The target is the probable chemoreceptor glutamine deamidase CheD from Desulfitobacterium hafniense.

Target sequence: MSNVISVGMADLKTTKAPNILMTAGLGSCIGICVHDPIQKVGGMAHIMLPTAGSAPGGNPAKYADTAMDLLVTEILRLGASKSRLRAKMAGGAQMFSFPGKPPVLKIGDRNAEQVIVELKRLGIPLLVSDVGGSFGRTIHFDVGTGDLKVRTINHGEKVI

Starting minibinder sequence: FSEEILKRLLEVPEAEVELVAREIVLEFLIEQGFTFNNEEDEKKFDELFKELLKEYEEYRKKKQ

Computed backbone of the complex, before any changes:
Amino acid sequence: MSNVISVGMADLKTTKAPNILMTAGLGSCIGICVHDPIQKVGGMAHIMLPTAGSAPGGNPAKYADTAMDLLVTEILRLGASKSRLRAKMAGGAQMFSFPGKPPVLKIGDRNAEQVIVELKRLGIPLLVSDVGGSFGRTIHFDVGTGDLKVRTINHGEKVI
Amino acid sequence: FSEEILKRLLEVPEAEVELVAREIVLEFLIEQGFTFNNEEDEKKFDELFKELLKEYEEYRKKKQ
């Protein structure tokens, strides 16, 4: 019997098949999902901000740069091979903007861009993404199959 | 919080109100230079988020 494991905002979890990782409330945040399709282990992080910067402390799962390091470390501890890791992501919406010249304040786009930078640094292929738009997302990631189910509140669901 | 922001929240489906409110507070604080790498920034976020939801509920009741 598979279990659905909930990943909260600024949190990350790893698990093994047949378990499912789920996170809700993806506005500007990114749900980044990584797995080893042979070992059938993987994880998900729900990141809020692109970089931790030089400031110490805080939760590493909050930032794309620090969360990716931790997520990969934890997946490898479950027996994954780094060279087999594959990634998918969703989120990065712009659900609200203040009037004016907003492009420099598009945190959702910055989050998605940083995840791409970190995946390149780590040598992990990004197979597919569902980012942007102006709507919230809920996702379910099957670490065994690699399927990422994306549901929007008003627009049904799809598997990528 | 401004009436314009509260009107925007009234236009949001009820199931999305908390998420949009979180996005509003996040954008507001990021614009002011908050980095969220310390407890004071996170406490300020929580404080404003709760305040926005409270103001939204009061505004919604007045408009019904």

All structures and binding outcomes here are computed predictions, not experimental measurements.

What does N37V do in the binder loop, where N37 rests against target A55? The calculation disfavors it, and the starting design stays. The variant cannot be placed reliably on the target; possibly a branched, nonpolar side chain suits this loop poorly.

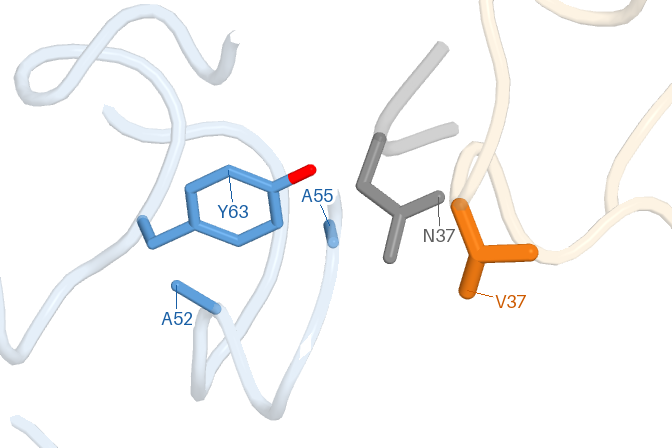
N37V is shown with the old side chain gray, the new one orange, and target A52, A55 and Y63 blue. These views use one predicted model apiece and draw its polar contacts as dashes; the discussion ignores those that don't recur across predictions.

How does A15S+L19A+F28Y fare in the binder's second helix? Beforehand, A15 grazes target I153, L19 lies against target G25, G27 and M95, and F28 meets target F98. The combination is predicted to be advantageous and becomes the best design so far. The binder shifts: A19 sits on target A24, Y28 keeps target F98, and S15 has no lasting partner. Binder E16 trades its hydrogen bond to target G136 for one to T138. A smaller residue 19 may let the helix settle better, though no substitution is tested alone.

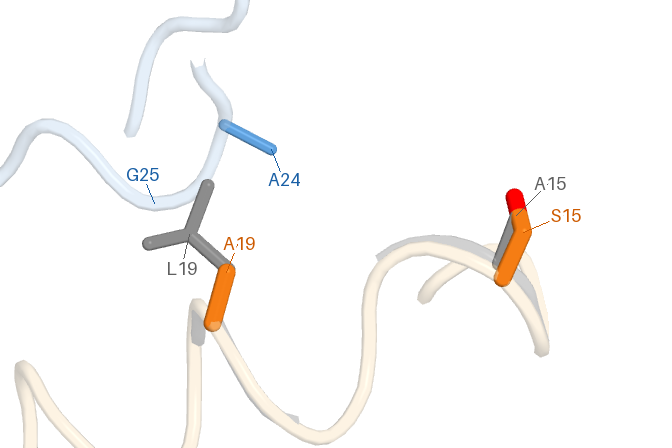
L19A and A15S appear with target A24 and G25, the old binder overlaid on the new pose.

What follows from A19V+E23S? A19 touches target A24, while E23, a helical turn away, lies against target G27 and hydrogen-bonds to S28. This pair is predicted to be severely damaging and is dropped. No reliable arrangement emerges, so contacts cannot explain the result, although valine may crowd the space alanine fits.

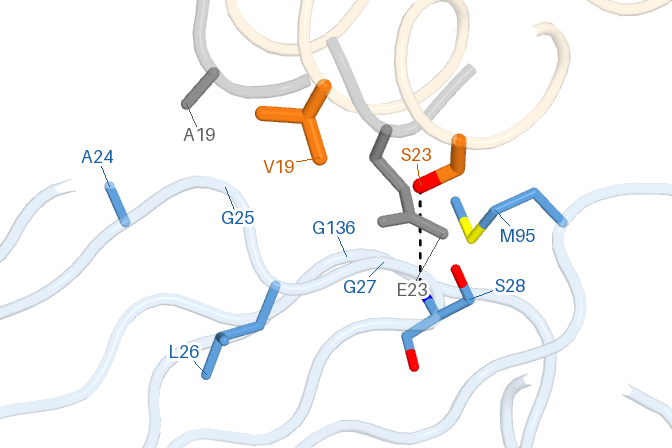
E23S and A19V are shown near target A24, G25, G27 and S28.

What happens with E31S+N37Q, given that helical E31 contacts target F98 and loop residue N37 now only brushes target Y63? The calculation favors the pair, and both are carried forward. Q37 hydrogen-bonds to target S54 and the A55 backbone, S31 skims the target's F98 to K101 loop, and binder F36 loses a backbone bond to target K62. Glutamine's longer reach plausibly helps, but serine may contribute too.

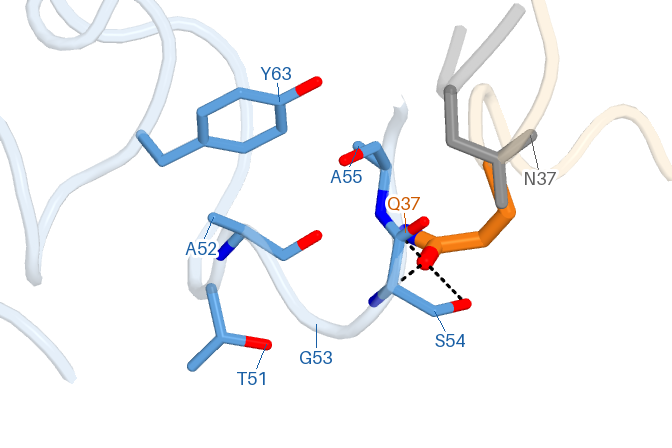
N37Q is shown beside target T51 to A55 and Y63.

How does R8Y affect the first helix, where R8 leans on target F96? It is predicted to be advantageous and joins the best design so far. Y8 keeps that contact and adds target M95 and I153. Its aromatic ring probably fits this hydrophobic patch better than a flexible, charged arginine.

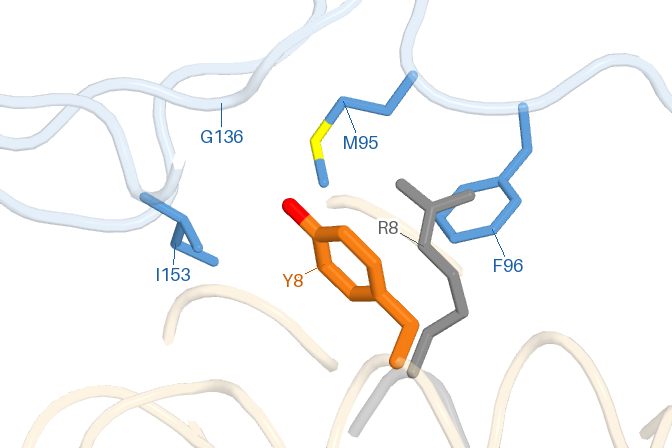
R8Y appears among target M95, F96, G136 and I153.

What about E23S+E27Q in the second helix? E23 bonds to target S28, and E27 lies against target Q94 and M95, bonding to the M95 and F96 backbone. The pair is predicted to be tolerated, with no real gain, and is not kept. S23 bonds to the backbone of target G25 and G27, and Q27 to that of target A93 and M95. The new hydrogen bonds seem to compensate for the old.

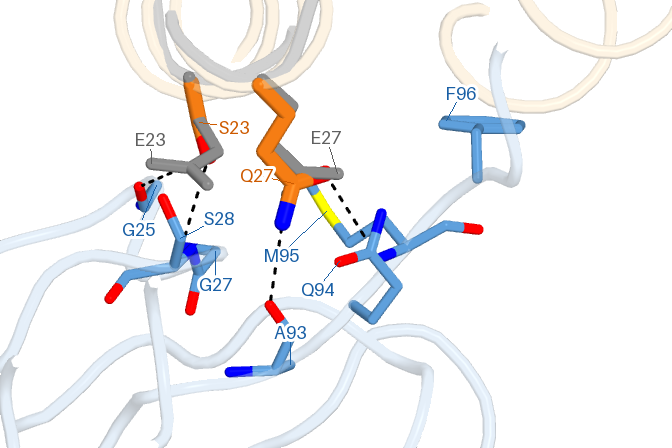
E27Q and E23S are shown with target G25, G27, S28 and A93 to F96.

Where does P13R+R22K+L26H lead? Loop residue P13 grazes target R151, while helical R22 and L26 touch target M9 and M48, respectively. The set is slightly disfavored by the calculation and left behind. K22 retains target M9, and H26 bonds to the target M48 backbone and reaches L49. However, R13 brings positive charge near target R151, and binder E23 loses target S28; either could account for the small cost.

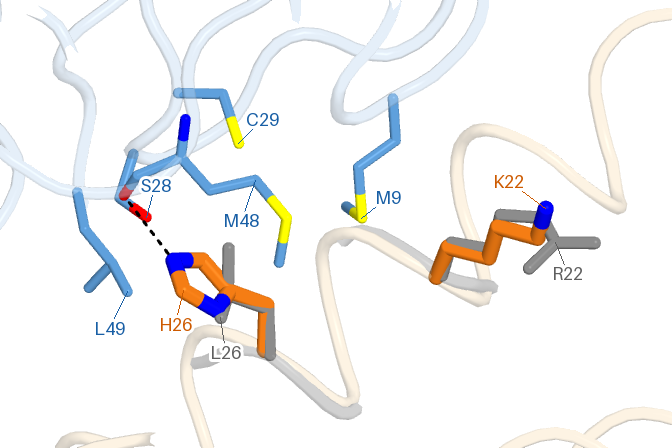
L26H and R22K appear near target M9, S28, M48 and L49.

What is the effect of Y8A+Q32I+F45L, one substitution in each helix? Y8 contacts target M95, F96 and I153, Q32 bonds to the target P99 backbone, and F45 rests on target M9. The calculation strongly disfavors the trio, so none is kept. A8 retains only target F96, I32 meets target K101 without the hydrogen bond, and L45 scarcely reaches target M9. Reduced hydrophobic contact is a likely cause, though the blame cannot be apportioned.

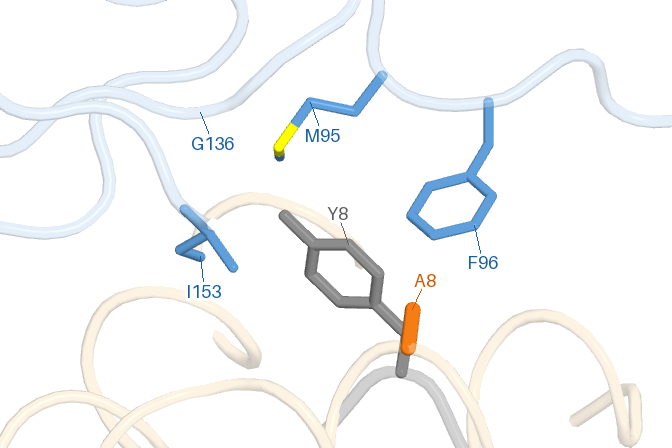
Y8A is shown with target M95, F96, G136 and I153.

How does E23S+L26H+Q32R compare? These second-helix positions engage target G27 and S28, M48, and P99, respectively. The result is predicted to be neutral, leaving the best design so far unchanged. S23 again bonds to the backbone of target G25 and G27, and H26 to that of target M48, while R32 finds no stable partner. Gains and losses appear to balance.

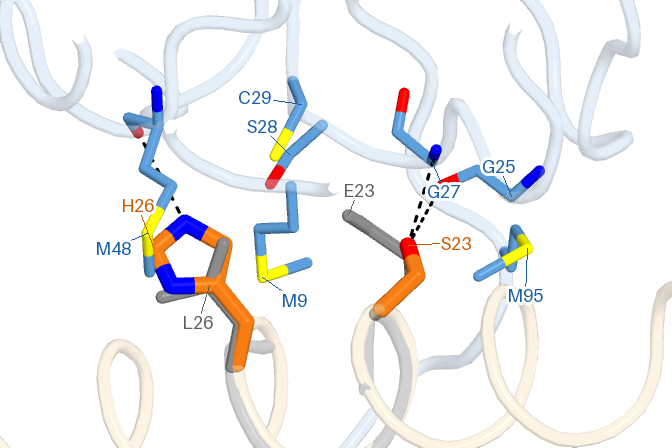
E23S and L26H appear beside target G25, G27, S28 and M48.

What comes of Y8Q+S31M+Q32K? Y8 spans target M95, F96 and I153, S31 skims the loop around target G100, and Q32 bonds to target P99. The change is predicted to be highly damaging and is discarded. M31 gains a firmer contact with target F98, but Q8 holds only target F96, K32 has no lasting partner, and binder F45 leaves target M9. A second large setback involving Y8 suggests its ring matters, although both trials also disturb binder Q32 and F45.

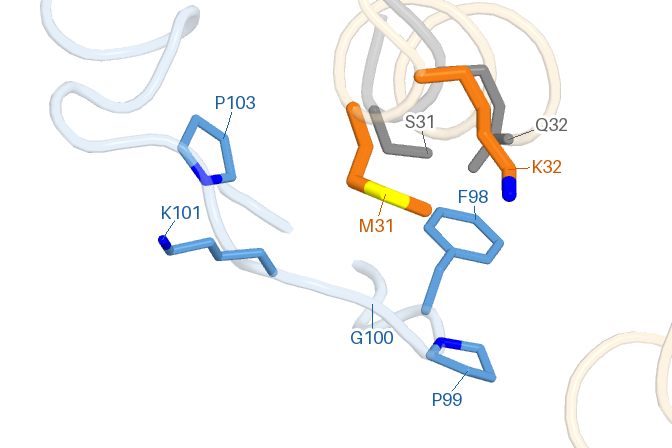
S31M and Q32K are shown along target F98 to K101 and P103.

What does I5L do in the first helix, where I5 nestles against target F96 and F98? It is predicted to be tolerated but offers no clear gain, so I5 stays. Leucine touches the same rings, suggesting that either hydrophobic shape serves here.

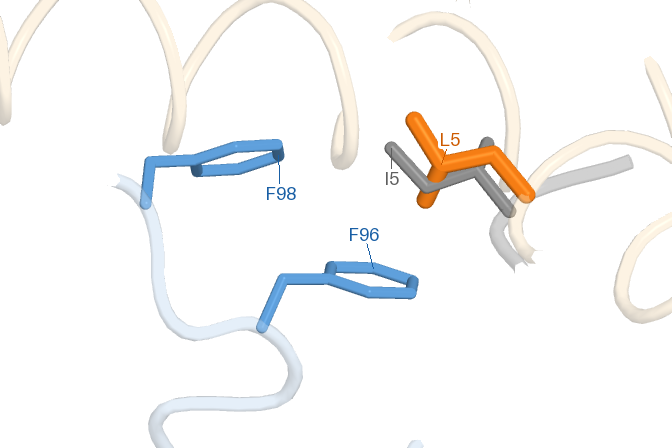
I5L appears next to target F96 and F98.

How does the second helix respond to E16Y+E23H? E16 touches target A24, hydrogen-bonds to T138 and forms a salt bridge with R151; binder E23 bonds to target S28. The pair is heavily disfavored by the calculation and set aside. There is no dependable pose to inspect, but neither ring is likely to reproduce a carboxylate's interactions, and both add bulk.

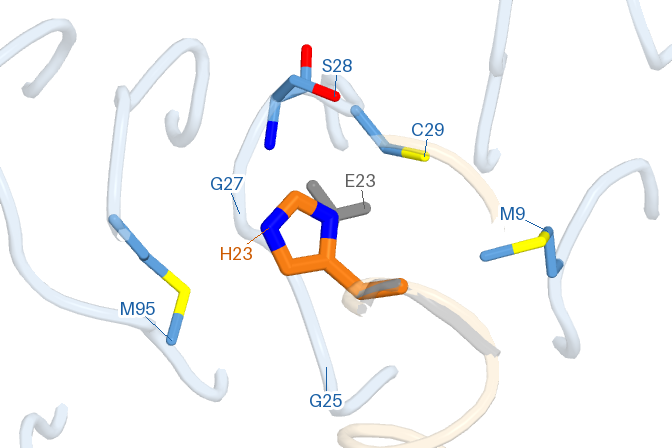
E23H is shown near target M9, G25, G27, S28, C29 and M95.

What happens with E27S alone, given E27's contacts with target Q94 and the M95 and F96 backbone? The calculation is essentially indifferent, and E27 is retained. S27 only brushes target S28 and F98. The glutamate's hydrogen bonds apparently add little overall, perhaps because burying its charge offsets them.

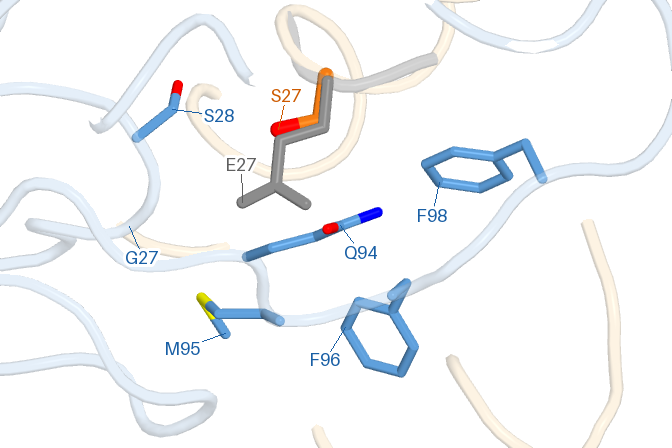
E27S appears with target S28, Q94, M95, F96 and F98.

How does V20G+L26K+Q37T turn out? In the second helix, V20 grazes target G25 and M95 and L26 touches target M48; loop residue Q37 bonds to the target S54 and A55 backbone. The set is predicted to be very damaging and is not adopted. No trustworthy placement results. Glycine might loosen the helix, lysine might suit the methionine poorly, or threonine, branched like the earlier valine, might fit the loop badly.

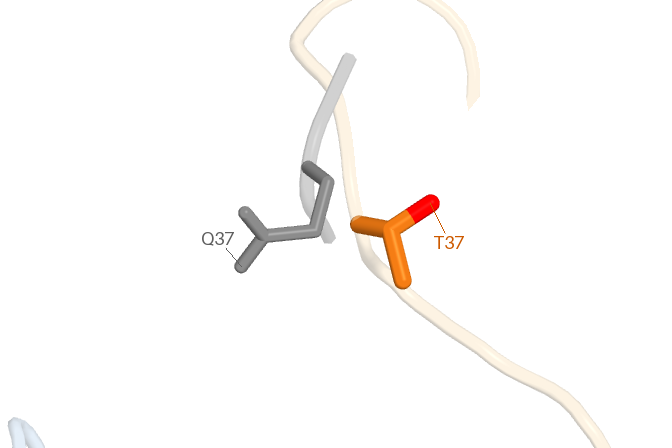
Q37T is shown with the old binder overlaid on the new pose and no target residue near enough to draw.

What does A19I+E23Q+E27Q do along one face of the second helix? A19 meets target A24, E23 target G27 and S28, and E27 target Q94 to F96. The calculation strongly disfavors it, and the best design so far stands. Yet I19 touches more of the target, including M9 and H46, Q23 bonds extensively to the target backbone between G25 and C29, and Q27 bonds to target A93 and M95. Meanwhile, binder Y8 loses target M95 and I153. Extra bulk at position 19 may pry that region away.

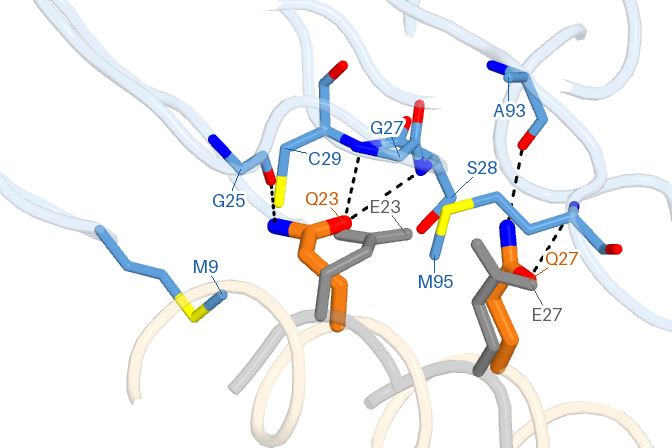
E23Q and E27Q appear among target G25, G27, S28, C29, A93 and M95.

What results from E23Y+I30L in the same helix, where E23 bonds to target S28 and I30 touches target I107? The pair is predicted to be severely damaging and is rejected. Y23 reaches target M95 and F96 but lacks the bonds to S28, while L30 keeps target I107 and adds L49. Binder E27 moves from target Q94 and M95 to S28. Tyrosine may be too large for this site, though leucine's share is unknown.

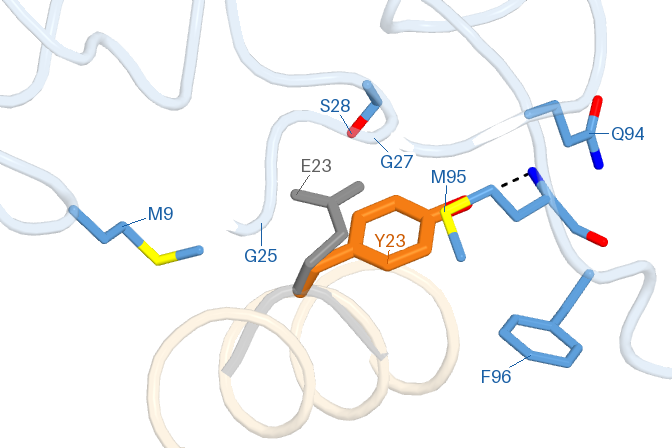
E23Y is shown with target G27, S28, Q94, M95 and F96.

The best design overall carries R8Y+A15S+L19A+F28Y+E31S+N37Q. The calculation strongly favors it over the start, with moderate confidence in its modelled interface.

Final sequence: FSEEILKYLLEVPESEVEAVAREIVLEYLISQGFTFQNEEDEKKFDELFKELLKEYEEYRKKKQ

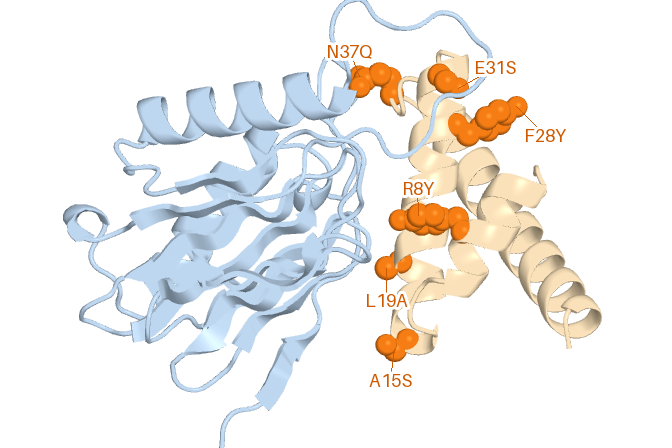
The whole final complex shows the target pale blue, the binder pale orange, and side chains that differ from the start as orange spheres.

The predictions favor a binder that covers target M95, F96, F98 and I153 with nonpolar surface. Tyrosine at binder position 8 is the only gain isolated by a single substitution; alongside it sit isoleucine or leucine at 5, I24 and an aromatic residue at 28. On evidence from combined substitutions, the predictions also favor a small alanine at 19 against target A24, glutamate at 16 facing target T138 and R151, and glutamine at 37 reaching the target S54 and A55 backbone. Binder position 23 suits glutamate or serine, hydrogen-bonding to the target loop around G27, while 27 is more forgiving.

The predictions argue against valine at binder position 37. Less certainly, because these changes come in groups, they argue against threonine there, alanine or glutamine at 8, valine or isoleucine at 19, and rings at 23. Extra contacts at one site are worth having only if the rest of the modelled interface stays seated.